# Substitutions in a nanobody against a YlxR domain protein

The target was a YlxR domain-containing protein from Chloroflexota, and the binder was a 122-residue nanobody (VHH). All structures and binding effects here were computed rather than measured, and they may be mistaken.

Target sequence: MPSAKPRRRPHLPQRTCVGCRQVLAKRSLTRVVRGPEGVRVDPSGKAPGRGAYVHDQGSCWEAALRGPLARALRTELSSEVRVALAAHAASLRAEAHG

Starting design: EVQLVESGGGVVQPGGSLRLSCAASGFTISTNNMYWYRQAAGIERELIATIFKDGKTVYADSVKGRFTISRDNSENTMYLQMNSLRAEDTGLYYCVKIPPWGGPLIGFNLVWGQGTLVTVSS

Predicted starting complex, target first:
């Protein structure tokens, strides 16, 4: 559990990034969802299923993959899902360096 | 059907070189981001090199300056040139196509070959 008191803004949709554990505006986060066919990215934010949110930074994705993402989705992440999400983190690193 | 076939692995001495190939069928390499992963025994797969569809490349720190990813669009084939090989480069090398970010939600059933084995003997 986080030891800091999060700030809530009930008039704006907000979610916690599972990587850095900051509370942020929902539209600044990427949703990952567990659906009937497995875990996947949900850019619409509307796909049915249990979701978790990650701040779109390479470090947040790396931290989320160490355990917090699987815990938030209440499922193990397959090697294929981890491979795909690590590739996304790498693309974010490329944009930051370019 | 999407298929990726890795080849070019072998046994090489430290300091040596190898070029790996990844032949693709069922899709066009040049319009996709493409990736090389490697796996040493008992370790999870490590992303080592990426070539984006715009031609930019990214490397893991462990291989930067020694490995070069490239592609040949006329052969629909991606390559990994590996120079200055070290014992820690030993492992199975895989190429993979990963679905585009932001597309329709589909399971992550990635297509992998059997990999190509690189052994750097000391």
């Amino acid at each position: 559990m986080p030891s800091a008191k999060p700030r809530r803004r009930p008039h704006l949709p907000q979610r916690t990034c599972v990587g850095c554990r900051q509370v942020l505006a929902k539209r600044s986060l990427t949703r990952v969802v567990r659906g009937p066919e497995g875990v996947r990215v949900d850019p619409s934010g509307k796909a049915p299923g249990r979701g978790a949110y990650v701040h779109d930074q390479g470090s947040c994705w790396e931290a989320a993959l160490r355990g917090p993402l699987a815990r938030a989705l209440r499922t193990e992440l397959s090697s294929e899902v981890r491979v795909a999400l690590a590739a996304h983190a790498a693309s974010l690193r490329a944009e930051a360096h370019g | 059907e999407v298929q990726l076939v890795e080849s070019g692995g072998g046994v090489v001495q430290p300091g040596g070189s190898l070029r790996l190939s990844c032949a693709a069928s069922g899709f066009t390499i040049s319009t996709n981001n493409m990736y090389w992963y490697r796996q040493a025994a008992g370790i999870e797969r490590e992303l080592i090199a990426t070539i984006f569809k715009d031609g930019k490349t990214v490397y893991a720190d462990s291989v930067k300056g020694r490995f070069t990813i490239s592609r040949d669009n006329s052969e629909n084939t991606m390559y990994l040139q590996m120079n200055s090989l070290r014992a820690e480069d030993t492992g199975l090398y895989y190429c993979v196509k990963i679905p585009p970010w932001g597309g329709p939600l589909i399971g992550f059933n990635l297509v992998w070959g059997q990999g190509t084995l690189v052994t750097v003997s000391s």

Numbering runs sequentially along each chain, without an antibody scheme. Residues belong to the binder unless marked as the target's, and the parent is the best design at the time of each step.

The starting design lay along the target's C-terminal helical stretch. Framework residues Tyr37 and Trp112 joined Ile98 and Leu110 of CDR3 around target Val83, while Glu44 formed a salt bridge with target Arg82. Farther along, Tyr35 of CDR1 met target Ala87, and Phe52 and Val58 of CDR2 covered target Ala94. CDR3 also reached the target strand carrying Val39, Arg40 and Val41, through Trp101, Leu105 and Phe108.

## 1. Leu105Ile

Scoring of Leu105Ile placed its predicted binding level with that of the parent, the starting design. In CDR3, leucine had rested against target Arg40, Asp42 and Ala47. Isoleucine, which branches closer to the backbone, kept only the arginine contact, while framework Arg45 gained one with target Val83. The changes may have offset each other, and leucine was kept.

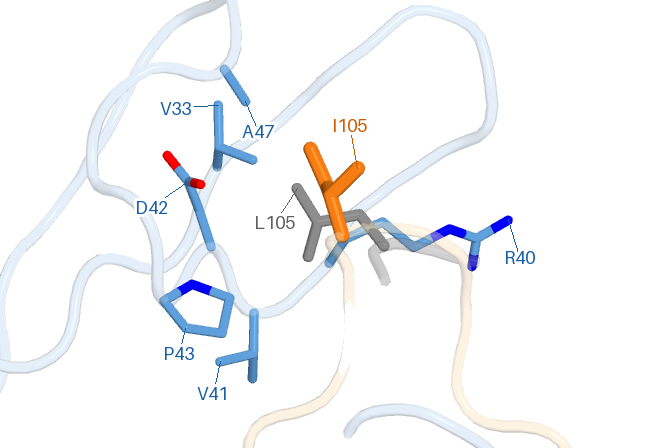
Leu105Ile near target Arg40, Asp42 and Ala47, with the old side chain gray, the new one orange and target residues blue. Dashes in these pictures mark polar contacts in a single prediction; some don't hold up in repeat predictions, and the text doesn't count them.

## 2. Phe108Trp

In silico, the affinity of Phe108Trp was on par with the parent's. The CDR3 phenylalanine had bridged the target's strand (Val39, Arg40) and helix (Val81, Ala84). Tryptophan held only the helical pair, and framework Leu47 picked up target Ala86. The larger ring brought no net benefit and was not carried forward.

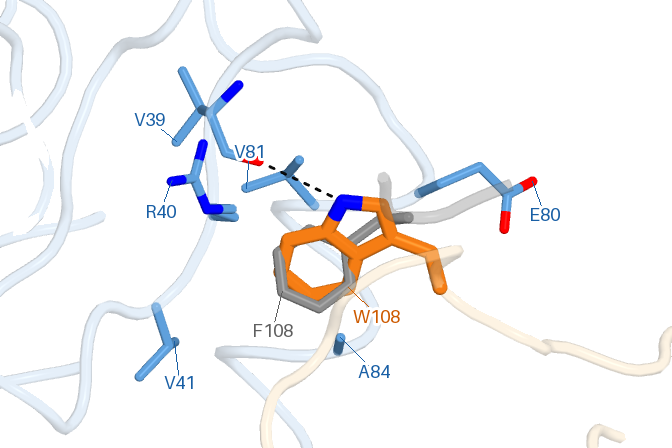
Phe108Trp among target Val39, Arg40, Val81 and Ala84.

## 3. Leu110Tyr

The variant assessed here was Leu110Tyr, and its predicted binding was weaker than the parent's. This CDR3 leucine had sat against target Glu80 and Val83. With tyrosine the binder could not be placed reliably, so the new contacts were unknown. A longer, rigid ring with a polar tip may fit poorly against this turn of helix. Leucine stayed.

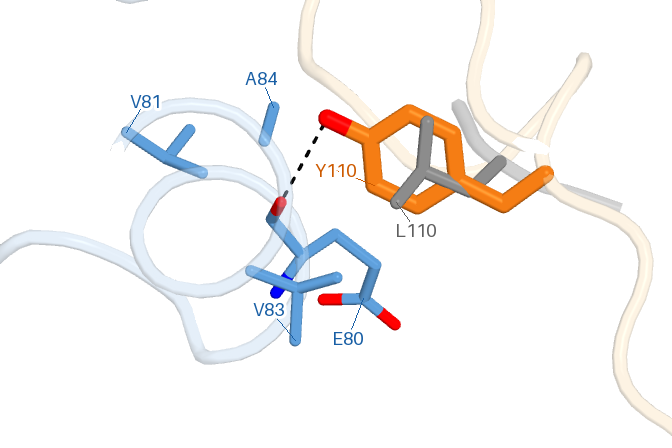
Leu110Tyr beside target Glu80, Val81, Val83 and Ala84.

## 4. Tyr35Ile

Tyr35Ile ranked level with the parent in predicted binding. The CDR1 ring had covered target Ala87, whereas isoleucine only grazed target Val83 and Ala87. Tyr37 lost its hydrogen bond to the target Val83 backbone, and Ile98 lost target Ala84. In possible compensation, Leu47 reached target Ala86 and Ala87, and Val58 reached target Ala90. The parent was unchanged.

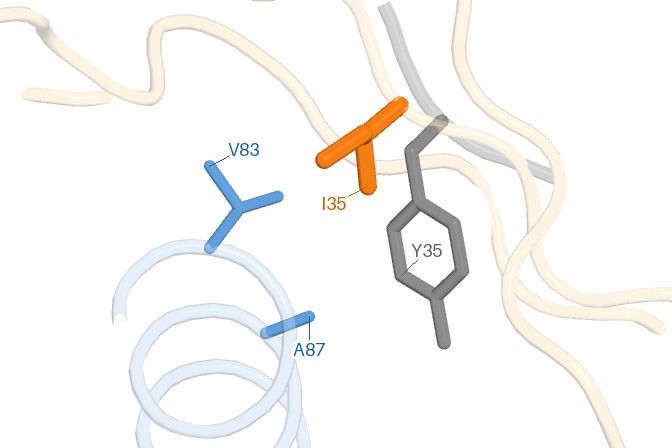
Tyr35Ile beside target Val83 and Ala87.

## 5. Gly107Phe

The computed affinity of Gly107Phe was comparable to the parent's. Glycine in CDR3 had only brushed target Arg40, and the added ring lay against target Glu37 and Arg40. Neighbouring Phe108 lost its own contact with that arginine, suggesting that one ring had partly replaced the other. Glycine was retained.

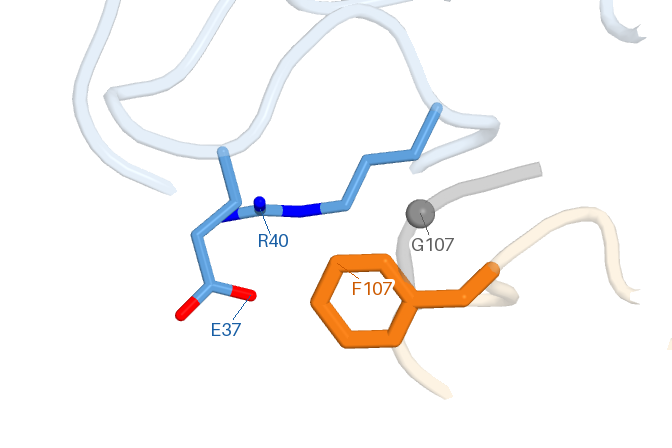
Gly107Phe beside target Glu37 and Arg40.

## 6. Val58Thr

For Val58Thr, modelled binding was on par with that of the parent. Valine in CDR2 had touched target Ala94. Threonine, similar in shape but with a hydroxyl replacing a methyl, made no lasting target contact. That small nonpolar contact apparently counted for little in this parent, which kept its valine.

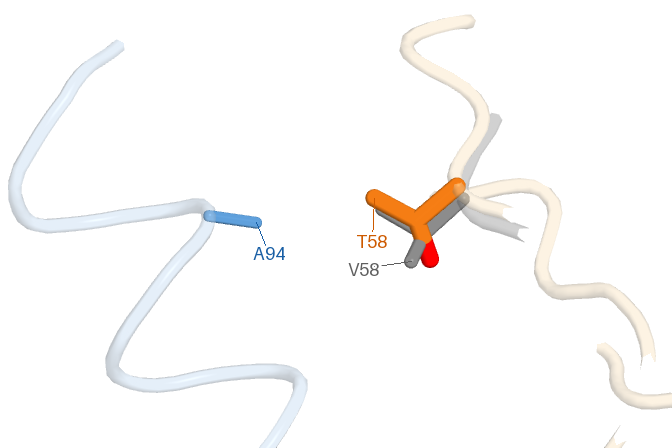
Val58Thr near target Ala94.

## 7. Gly103Arg

Scoring put Gly103Arg about even with the parent in expected binding. At this CDR3 position, both glycine and arginine only skimmed target Pro43. Elsewhere, Trp101 gained a hydrogen bond to target His88, and Glu44 and Arg45 settled against target Arg82 and Val83, respectively, while Phe108 lost target Arg40. The new charge found no target partner and was not adopted.

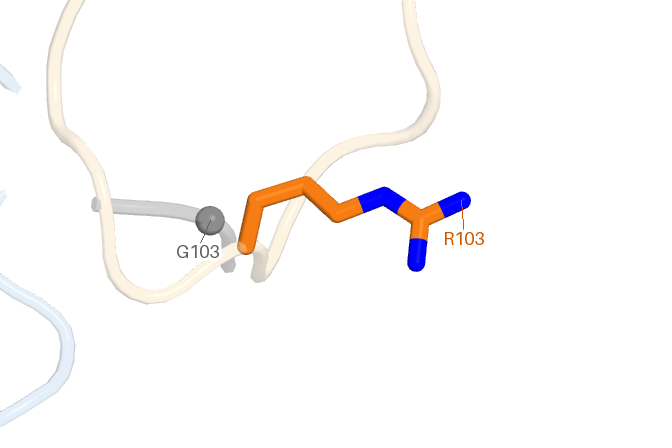
Gly103Arg, with no target residue close enough to draw.

## 8. Leu110Lys

In silico, the affinity of Leu110Lys declined relative to the parent. Leucine had contacted target Glu80 and Val83, and lysine might in principle pair with the glutamate, but no dependable binding geometry emerged. Together with the tyrosine result, this suggested that the site prefers a compact, branched, nonpolar side chain. Leucine was again kept.

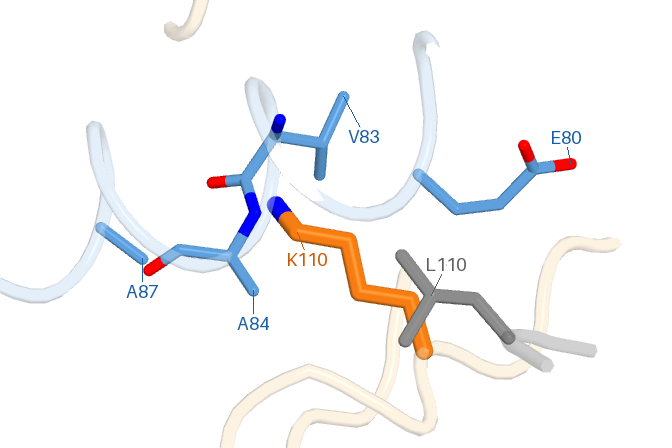
Leu110Lys, with the variant laid onto the parent's pose, near target Glu80, Val83, Ala84 and Ala87.

## 9. Gly102Ala

Gly102Ala was assessed next, and its predicted binding was about the same as the parent's. The CDR3 glycine had made glancing contact with target Pro43. Alanine had no consistent target partner, although Ile106 gained contact with target Val41. The loop seemed to tolerate the methyl group without profiting from it, and glycine remained.

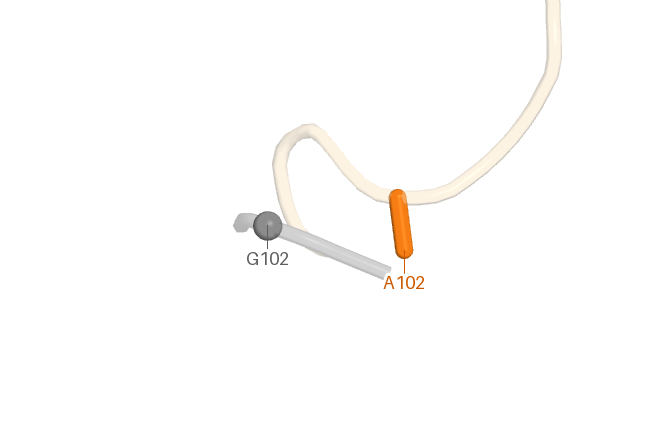
Gly102Ala, with the old binder laid onto the new pose and no target residue near enough to draw.

## 10. Asn33Asp

The prediction placed Asn33Asp level with the parent. Neither the amide nor the similarly sized carboxylate engaged the target steadily from this CDR1 position, which probably explains why the added negative charge mattered little. Asparagine was kept.

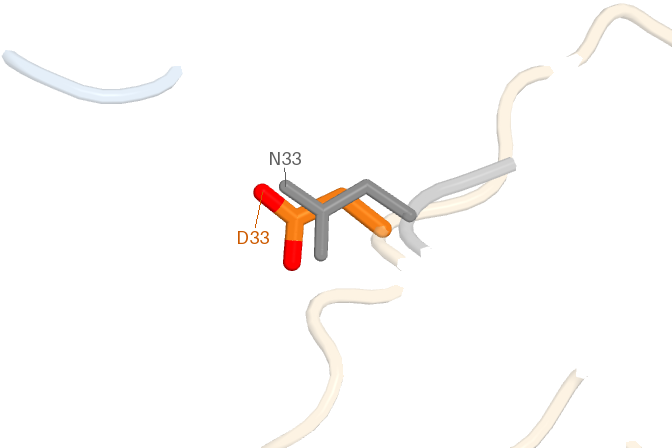
Asn33Asp, with no target residue within drawing distance.

## 11. Ile106Val

The modelled affinity of Ile106Val was on par with the parent's. Isoleucine in CDR3 had been in marginal contact with target Arg40. The smaller valine formed a main-chain hydrogen bond with the backbone of target Val41, and Trp112 gained a hydrogen bond to target Glu80. The contacts did not explain why these additions brought no advantage. The starting design remained the parent.

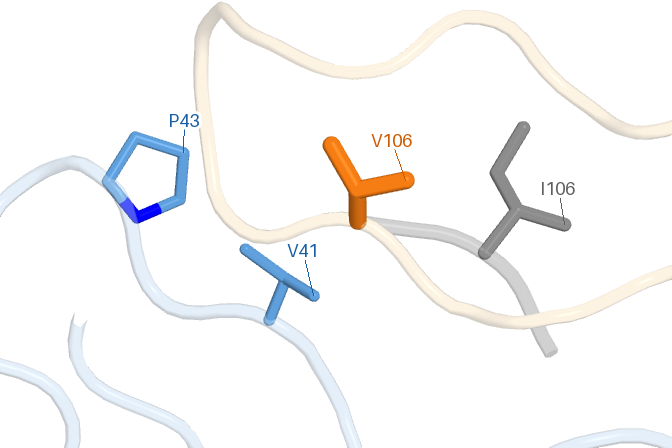
Ile106Val, with the old binder laid onto the new pose, near target Val41 and Pro43.

## 12. Phe52Met

For Phe52Met, predicted binding was stronger than that of the parent. Both side chains lay against target Ser91 and Ala94 from CDR2, so the new contacts arose around them. Tyr35 gained a hydrogen bond to target Ser91, Lys56 reached target Gly98, and Val58 met target Arg93. Flexible methionine may follow the helix surface better than a rigid ring, letting its neighbours approach. This variant became the parent.

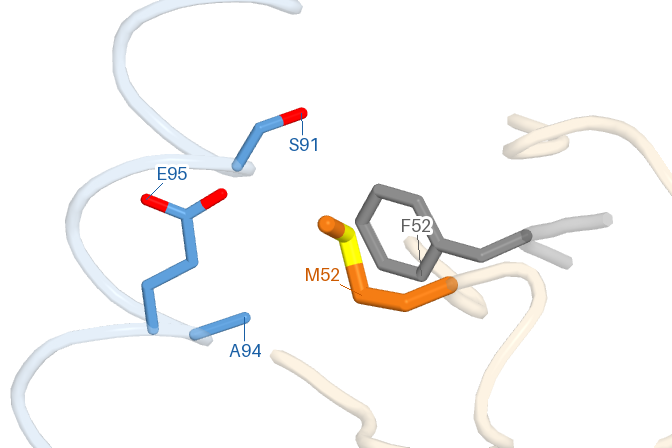
Phe52Met beside target Ser91, Ala94 and Glu95.

## 13. Leu110Tyr

Scoring of Leu110Tyr, now alongside Met52, placed its predicted binding far below the parent's. Leucine had still rested on target Glu80 and Val83, and the tyrosine variant again gave no trustworthy placement. The change in CDR2 had apparently done nothing to accommodate a ring here. Leucine stayed.

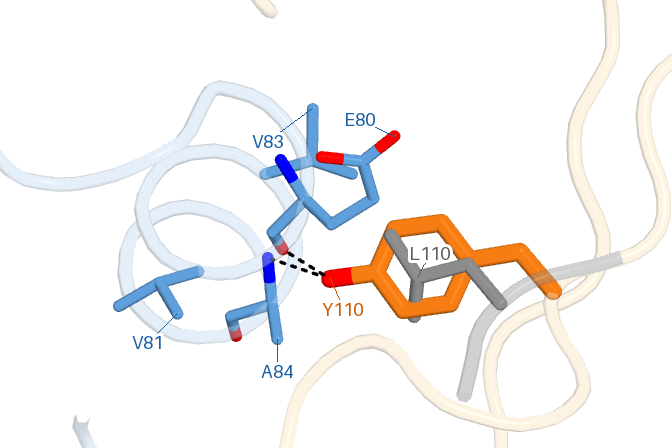
Leu110Tyr near target Glu80, Val81, Val83 and Ala84.

## 14. Phe108Ile

In silico, the affinity of Phe108Ile improved over the parent. In that parent, the ring had contacted target Arg40, Val41, Val81, Ala84 and Leu85, yet isoleucine made no persistent target contact. Its own contacts therefore did not explain the gain. Since tryptophan had been neutral earlier, one possibility is that removing aromatic bulk let CDR3 settle differently between the target's strand and helix. Ile108 was carried forward with Met52.

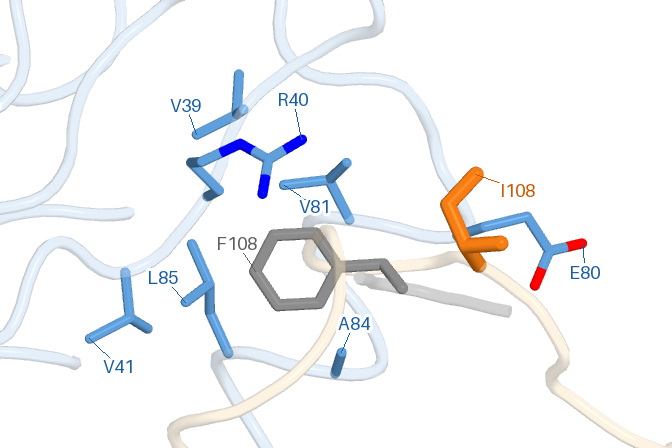
Phe108Ile near target Arg40, Val41, Val81, Ala84 and Leu85.

## 15. Val58Glu

This step assessed Val58Glu, whose computed binding was weaker than the parent's. Valine had leaned on target Arg93 and Ala94. Glutamate kept both and added contact with target Ala90, a salt bridge to target Arg93 and a hydrogen bond to target His97. These contacts did not account for the decline. Stripping water from a carboxylate may have cost more than the new bonds returned, a penalty that uncharged threonine would largely have escaped. Valine was retained.

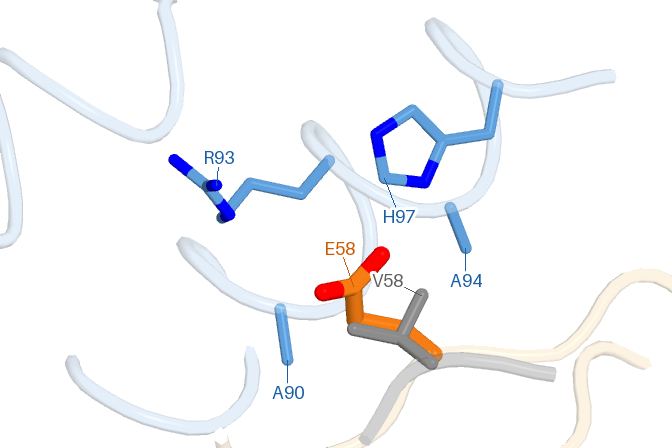
Val58Glu among target Ala90, Arg93, Ala94 and His97.

## 16. Met52Phe

The reversion Met52Phe ranked far below the parent in predicted binding. Phenylalanine met target Ser91 and Ala94 just as methionine had, but Lys56 lost contact with target Ala94. That loss alone hardly explained so large a drop, though it fitted the idea that the ring hinders nearby residues. Methionine, now favored with either phenylalanine or isoleucine at position 108, was kept.

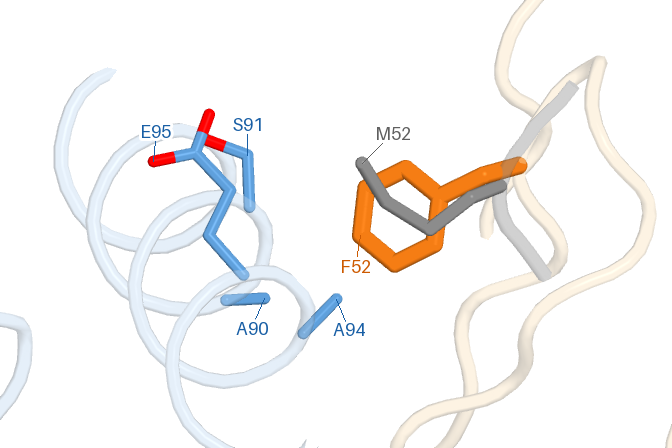
Met52Phe beside target Ala90, Ser91, Ala94 and Glu95.

## 17. Leu105Tyr

The computed affinity of Leu105Tyr rose above the parent's. In this parent Leu105 lay against target Glu37, Gly38 and Arg40, a different patch from the one it had started on, and tyrosine kept the same partners. A flat ring may cover a glycine backbone and an arginine side chain better than leucine or the isoleucine tried earlier, while its hydroxyl suits polar surroundings. Tyr105 was carried forward.

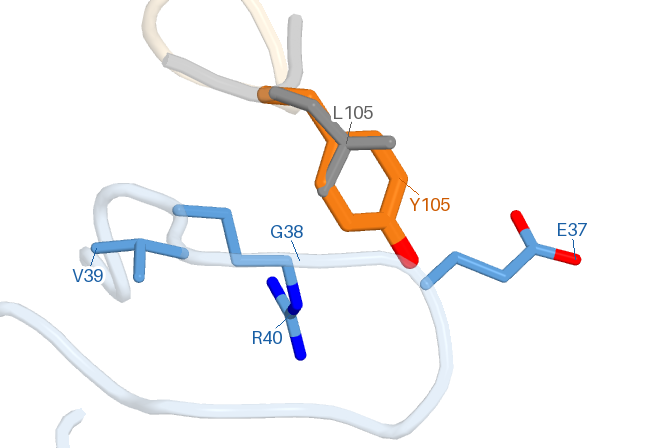
Leu105Tyr beside target Glu37, Gly38, Val39 and Arg40.

## 18. Pro104Gln

For Pro104Gln, expected binding was on par with that of the parent. The CDR3 proline had lightly touched target Arg40, and glutamine only grazed target Arg40 and Val41. Neither proline's rigidity nor glutamine's amide seemed decisive at this edge of the interface. Proline stayed.

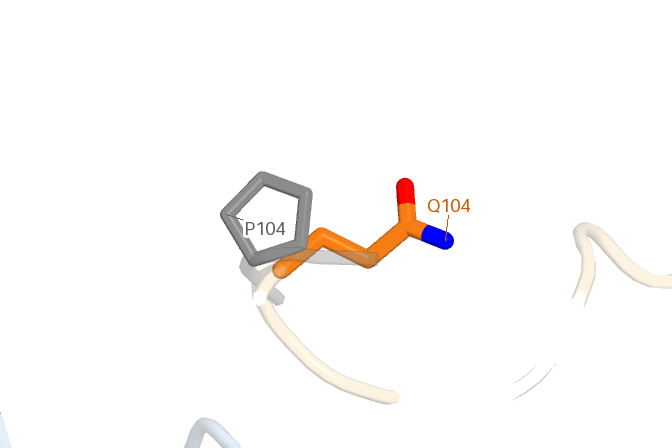
Pro104Gln, with no target residue close enough to be shown.

## The final design

The best design of the series was Phe52Met/Leu105Tyr/Phe108Ile. Its predicted binding was far stronger than that of the start, and its interface was modelled with confidence.

Final sequence: EVQLVESGGGVVQPGGSLRLSCAASGFTISTNNMYWYRQAAGIERELIATIMKDGKTVYADSVKGRFTISRDNSENTMYLQMNSLRAEDTGLYYCVKIPPWGGPYIGINLVWGQGTLVTVSS

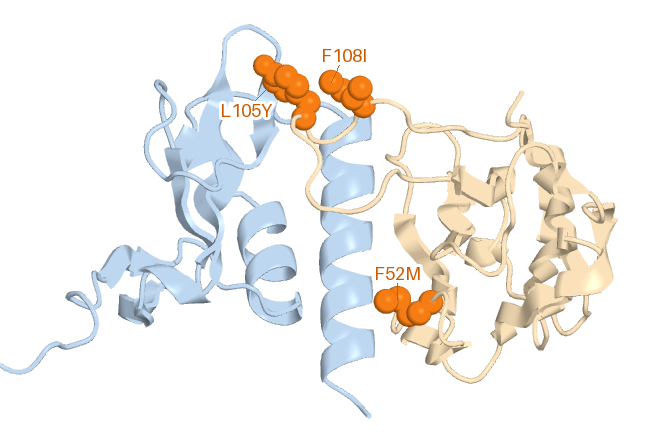
The whole final complex, with the target pale blue, the binder pale orange and the side chains that differ from the start as orange spheres.

## What this target wants from a binder

The predictions favored a largely nonpolar hold on the target's helix. In the final design, Tyr37, Leu110 and Trp112 surrounded target Val83, with Tyr37 also hydrogen-bonded to its backbone. Salt bridges from Glu44 to target Arg82 and from Arg45 to target Glu80 flanked this cluster. Leucine was preferred at position 110. Farther along, over target Ser91, Arg93 and Ala94, the models favored flexible methionine at 52 and a small, uncharged residue at 58.

Toward the target's strand, they favored tyrosine at 105 and isoleucine over phenylalanine at 108. Ile106, marginal at the start, ended up bonded backbone to backbone with target Val39 and lying against target Arg40, Val41, Val81 and Leu85. Phe108 had covered much of that surface, so its replacement may have made room. Trp101 lay against target Val41, Trp61, Leu85 and His88, although neither it nor the framework residues were tested by substitution.

The predictions argued against tyrosine or lysine at 110, phenylalanine at 52 and glutamate at 58, and were indifferent to the substitutions tried at peripheral positions 33 and 102 to 104. Overall, they appeared to favor side chains that let their neighbours fit the target, and extra contacts alone were a poor guide to predicted affinity.